The target was a UBC core domain-containing protein from green algae (Chlorophyta), with this sequence: MAQATRLSTVAQRRIQSELNEWMRSPPEGCCLESCEPMTSWVVIMQGPEGAGGVRLYSDEVFRVRIDFGEQYPLDPPDVIFLAPAPIHPHIYSNGHICLDILYSGRNGGWSPALTMSKVVLSLRSMLASNTDKRKPPGDAEYCARVGNRSPKLSNWVFEDDKV

Its site combined a helical face, including Gln16, Leu19, Asn20 and Met23, with strands bearing Glu33, Ile44, Val61 and Arg63, and neighbouring loops.

The first lead was an 84-residue minibinder: SLQERLKEDFPFLMRMAELVKEYKVENMTEEEVLEKFKELVPSNYEVKGVRYVPSIEPDLQFVYIKIETEYGRELTFARLIPKR

Computed backbone of the complex, before any changes:
Amino acid sequence: MAQATRLSTVAQRRIQSELNEWMRSPPEGCCLESCEPMTSWVVIMQGPEGAGGVRLYSDEVFRVRIDFGEQYPLDPPDVIFLAPAPIHPHIYSNGHICLDILYSGRNGGWSPALTMSKVVLSLRSMLASNTDKRKPPGDAEYCARVGNRSPKLSNWVFEDDKV
Amino acid sequence: SLQERLKEDFPFLMRMAELVKEYKVENMTEEEVLEKFKELVPSNYEVKGVRYVPSIEPDLQFVYIKIETEYGRELTFARLIPKR
């Protein structure tokens, strides 16, 4: 139990630095519900208004769980929506998120320069840009197959998903 | 539902974060901060505890303030302040 929450010195320094920055300049429309222990954050996110008056999420509030690993920031954290997840073509019912900046490896876009403030703003922007409020294809099958495993273990494909 | 309650409480949650940011507590004990914030928050919320926690920046520390909502959810607000 204690070892499951222990972070490297590098990770601890980075997370506390990010928390200091968050407290000085919080992301728009977001606040921290929980940051104790500092290894696991819960962010409350007000659903954004979309461009041109699109209002798919503006009356909703979401919660995002961020679980930092020992090798942060070299490795990305687990980032998932807590239930109920937004209904979105790239967000599964279990809260797993198909967004390239959340994942490393050949197909991912994670960079140690990304902060949780930037990540959370990117999630909010992903909601704001959506015009089609529906679940991903194969949502139920995906959720059943992966269970409670980390979304970082999924084989995401992002190559033509940017458009 | 939890979503509906959080939606109703969200303006207060944002205001509480600003209150913690604005209020200077660096010369108060945890107990003094607790009693002060009990005065500052609306009566439908309960201030559960206050803790000073070291920051990586040596001249600074966090103050954590825990508040419980009417539906039993605890929320933690943090502010970076000078050490006493």

All structures and binding effects described here were computed, and none was measured.

The first variant put isoleucine in place of Lys7 in the binder's first helix and methionine in place of Arg51 in its first strand. Lys7 had hydrogen-bonded to the backbone of target Asp59, and Arg51 had formed a salt bridge with target Glu36. The predicted consequence for complex formation was a loss. The variant could not be placed reliably, perhaps because neither hydrophobic replacement could maintain those polar links.

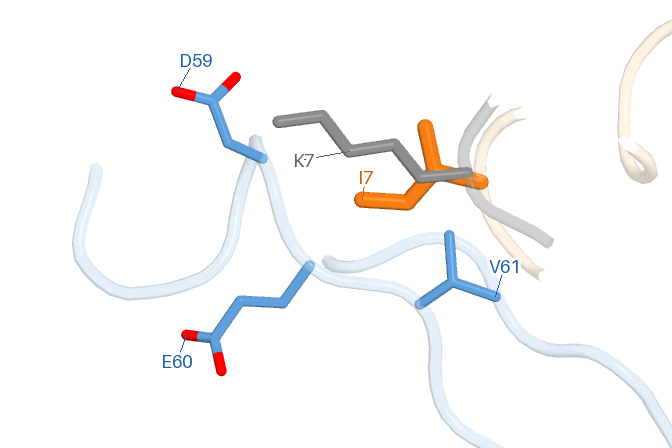
Isoleucine in place of Lys7 near target Asp59, Glu60 and Val61, with the old side chain gray, the new one orange and target residues blue. Each close-up shows one of several predicted models, with close polar atoms joined by dashes; the description keeps to bonds found in a majority of the models.

Isoleucine in place of Leu6 altered a helix residue resting against target Arg63. By prediction, this probably made no difference to binding. Isoleucine touched target Ile44 and Arg63, suggesting that a similarly sized hydrophobic residue served equally well, but it was not kept.

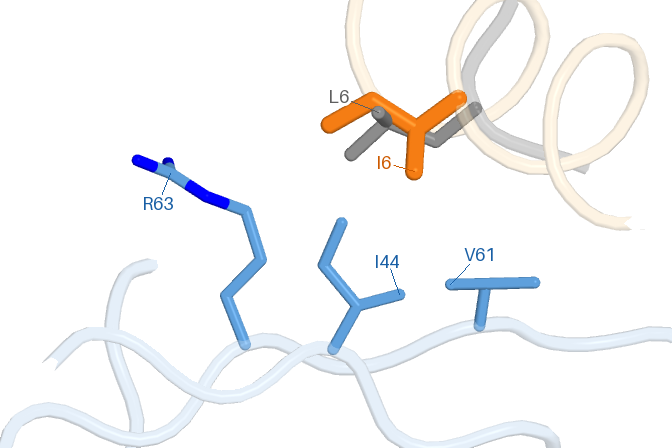
Isoleucine in place of Leu6, with target Ile44, Val61 and Arg63.

Next came isoleucine in place of Pro54, a first-strand residue without steady target contact, and glycine in place of Leu75, which lay against target Glu33 from the third strand. The binder was expected to grip more loosely than the current lead. No dependable binding geometry emerged. Glycine may have removed packing and loosened the strand, although the proline substitution could also have contributed.

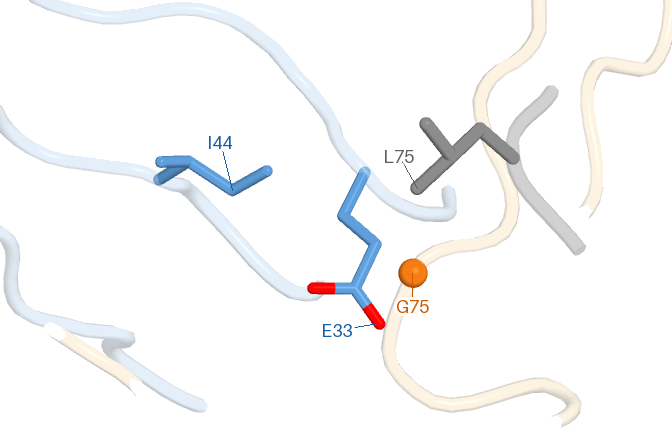
Glycine in place of Leu75, overlaid on the earlier design's pose, with target Glu33 and Ile44.

Isoleucine in place of Gln3 changed a helix residue that hydrogen-bonded to the backbone of target Val61. The modelled complex appeared about as stable as the current lead, which stayed. Isoleucine nestled against target Val61 and Pro84, so nonpolar contact may have offset the lost bond.

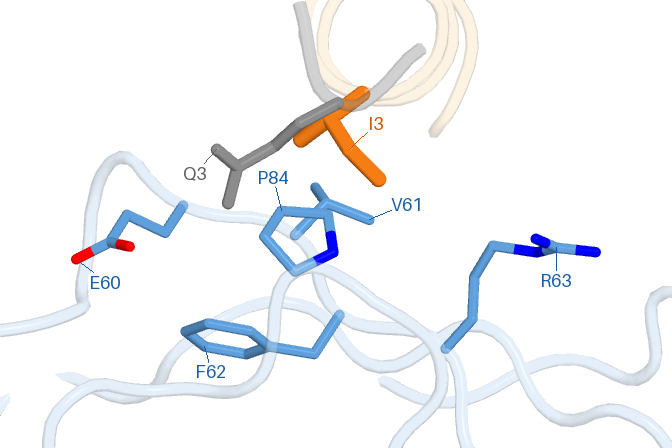
Isoleucine in place of Gln3, with target residues including Val61 and Pro84.

Aspartate in place of Lys66 reversed a charge in the second strand, where lysine had formed a salt bridge with target Glu36. All told, this variant was predicted to bind far more strongly, and it became the current lead. Asp66 made no steady target contact, while binder Phe10 gained contact with target Cys30, and binder Arg79 with target Met23. The local contacts did not explain so large a gain.

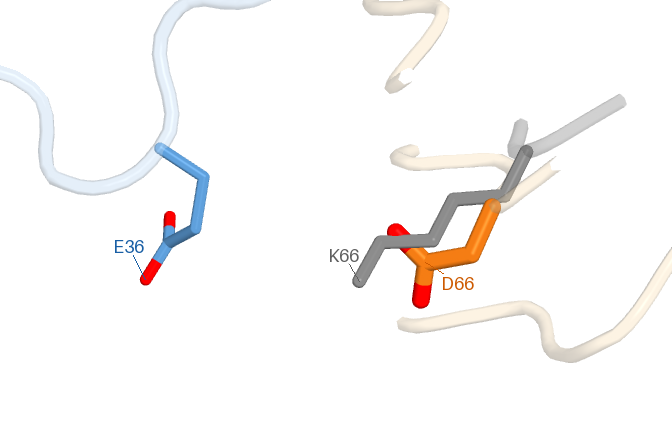
Aspartate in place of Lys66, with target Glu36.

The same strand then received glutamate in place of Leu60, which had grazed target Arg24, and arginine in place of Tyr64, which had leaned on target Glu36. The computed effect on complex formation was a large loss. The bound arrangement became uncertain. Two new charges may have suited this partly nonpolar surface poorly, but their effects could not be separated.

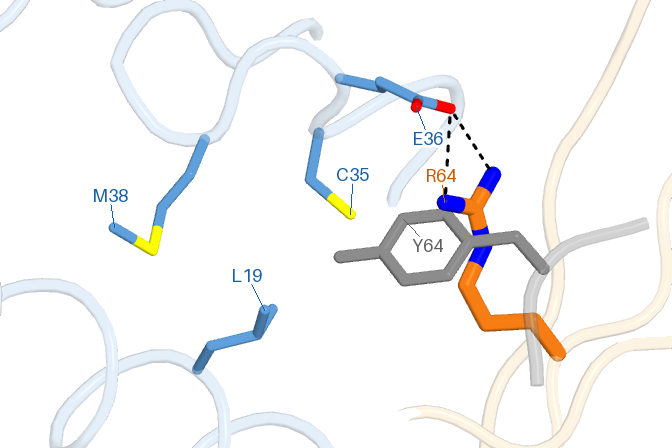
Arginine in place of Tyr64, with target Leu19, Cys35, Glu36 and Met38.

Another second-strand variant combined tyrosine in place of Phe62 with phenylalanine in place of Tyr64. Phe62 had contacted target Gln16 and Leu19, and Tyr64 target Glu36. The pair was predicted to improve binding greatly, and both were carried forward. Tyr62 lay against target Leu19, Asn20, Met23 and Met38 and hydrogen-bonded to Asn20, whereas Phe64 only brushed the target. A ring with a polar tip plausibly suited that mixed patch, though neither substitution was tested alone.

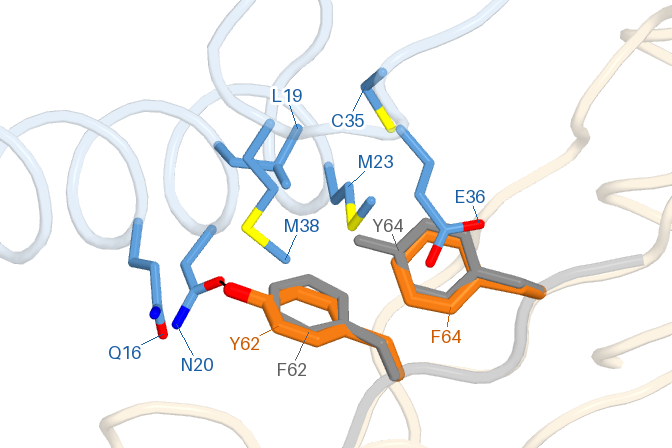
Tyrosine in place of Phe62 and phenylalanine in place of Tyr64, with target residues including Leu19, Asn20, Met23 and Met38.

Asparagine in place of Thr76 changed a third-strand residue that paired backbone to backbone with target Glu33 and touched target Ser34. With this substitution, the binder was expected to hold on less tightly than the current lead. Both contacts survived, but binder Glu57 lost its hydrogen bond to target Asn20. Threonine's branched side chain favors strands and may have supported the pairing better.

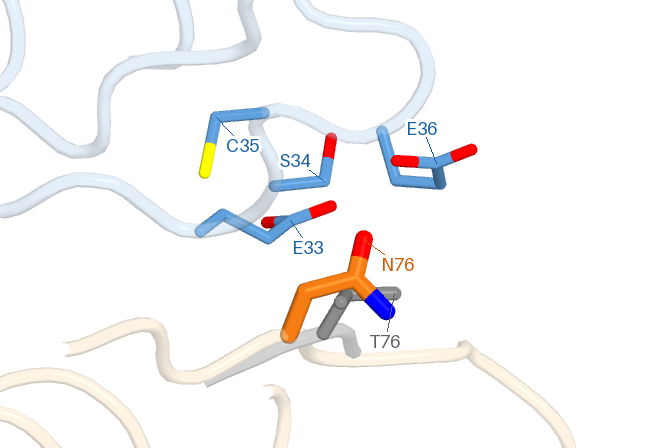
Asparagine in place of Thr76, with target Glu33 through Glu36.

The helix next took leucine in place of Lys7 and valine in place of Asp9. Lys7 had made a hydrogen bond and a salt bridge with target Asp59, while Asp9 had scarcely reached target Ile44. The modelled complex appeared less stable than the current lead. Leu7 met target Gln46 and Val61, and Val9 met Ile44, but this packing apparently failed to repay the lost polar interactions.

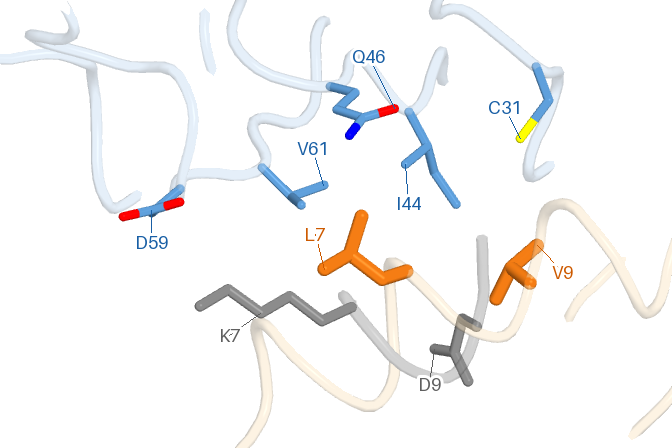
Leucine in place of Lys7 and valine in place of Asp9, with target residues including Ile44, Gln46, Asp59 and Val61.

Asparagine in place of Ser55 lengthened a loop residue that had skimmed target Gln16 and Asn20. Overall, the variant was predicted to bind no differently and was set aside. Asn55 hydrogen-bonded to target Asn20 while binder Tyr62 lost its packing there, possibly an even trade.

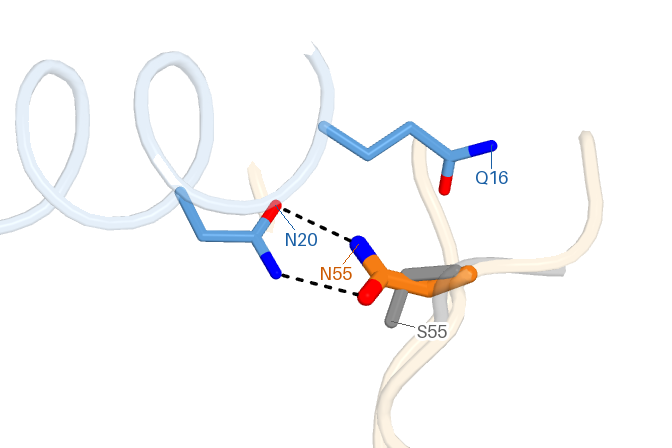
Asparagine in place of Ser55, with target Gln16 and Asn20.

Glutamine in place of Arg79, in the third strand, came with arginine in place of Lys83, in the terminal loop. Arg79 by then only grazed target Met23, and Lys83 had no steady target partner. The predicted result for complex formation was a gain, and both joined the current lead. The new residues engaged the target just as little, leaving the gain unexplained.

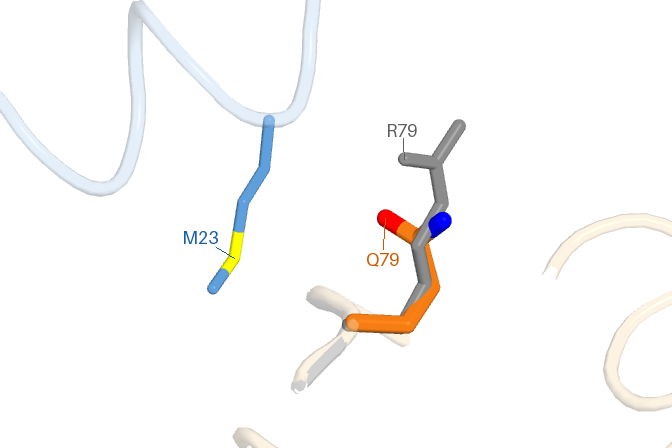
Glutamine in place of Arg79, with target Met23.

Glutamate in place of Tyr62 exchanged the ring contacting target Leu19, Asn20, Met23 and Met38 for an acid. This was predicted to impair binding severely. No reliable placement was found, probably because aromatic packing was lost and a charge was costly to bury among leucine and methionines.

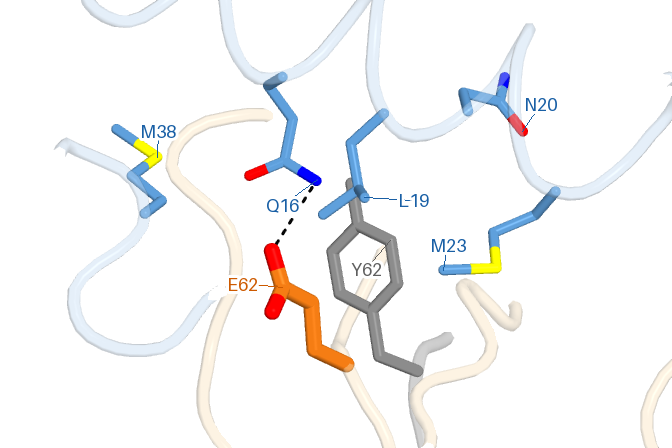
Glutamate in place of Tyr62, with target Gln16, Leu19, Asn20, Met23 and Met38.

Phenylalanine in place of Tyr62, on that same patch, was paired with lysine in place of Ala78, a third-strand residue lightly touching target Met23 and Cys35. The binder was expected to grip far more loosely than the current lead, and its position was unresolved. Phenylalanine lacked the hydroxyl for bonding to target Asn20 but had served in earlier leads, so crowding by lysine was a plausible, unproven cause.

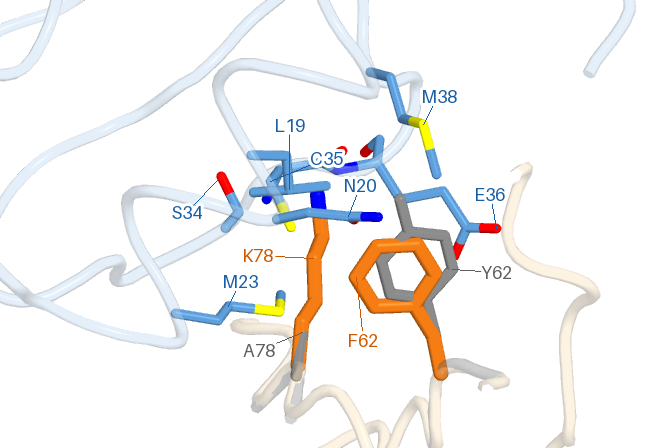
Phenylalanine in place of Tyr62 and lysine in place of Ala78, overlaid on the earlier design's pose, near target Asn20, Met23 and Cys35.

Tyrosine in place of Leu60 enlarged a second-strand residue in glancing contact with target Arg24. The computed complex appeared about as stable as the current lead, which was retained. Tyrosine made equally little contact, suggesting a peripheral position with room to spare.

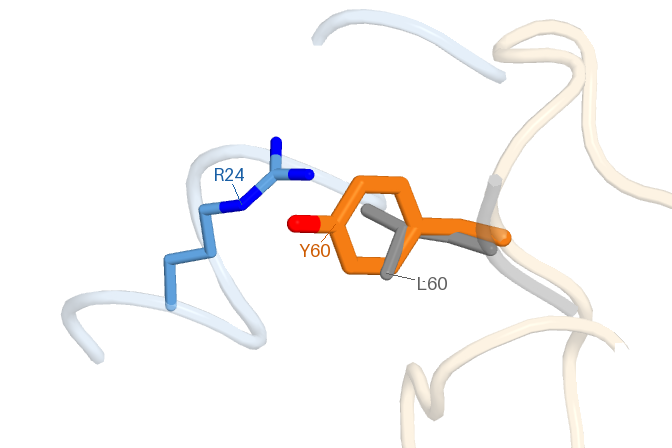
Tyrosine in place of Leu60, with target Arg24.

Tyrosine in place of Leu6 enlarged a helix residue now seated against target Ile44, Val61 and Arg63. All told, the variant was predicted to bind far more weakly. Tyr6 hydrogen-bonded to Arg63 but left Ile44, and binder Lys7 and Glu57 lost their hydrogen bonds to the target. Since isoleucine had been tolerated, the bulkier ring may have displaced the binder.

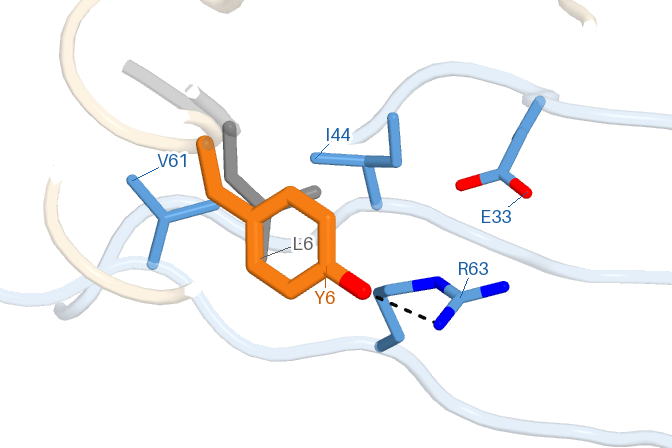
Tyrosine in place of Leu6, with target Glu33, Ile44, Val61 and Arg63.

The best design, predicted to bind far more strongly than the starting one, carried Tyr62, Phe64, Asp66, Gln79 and Arg83: SLQERLKEDFPFLMRMAELVKEYKVENMTEEEVLEKFKELVPSNYEVKGVRYVPSIEPDLQYVFIDIETEYGRELTFAQLIPRR

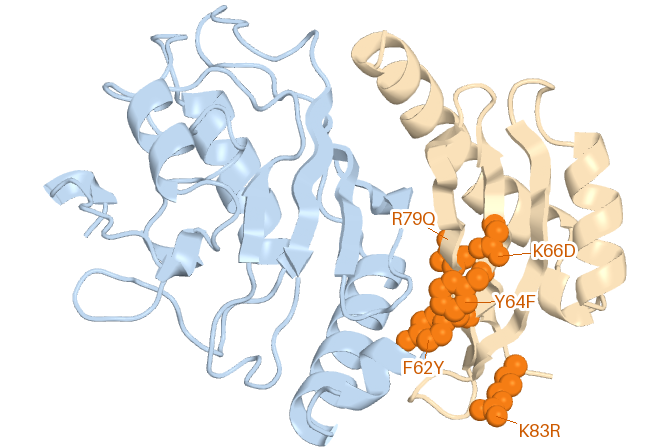
The whole final complex, with the target pale blue, the binder pale orange and side chains differing from the start as orange spheres.

The predictions favored a binder with three contact regions. Its helix needed a medium-sized aliphatic residue at position 6 and apparently Lys7 facing target Asp59, while Phe10 covered target Ile44 and Gln46. Its third strand paired with target Glu33 through the strand-favoring Thr76, supported by Leu75 and a salt bridge from Arg73. Its second strand did best with aromatic Tyr62 against the target helix, Phe64 alongside, and aspartate rather than lysine at position 66, despite the nearby target Glu36. The predictions disfavored tyrosine at binder position 6, glutamate at 62 and asparagine at 76. Less certainly, because these came in pairs, they also disfavored hydrophobic residues at 7, glycine at 75 and positive charges at 64 or 78.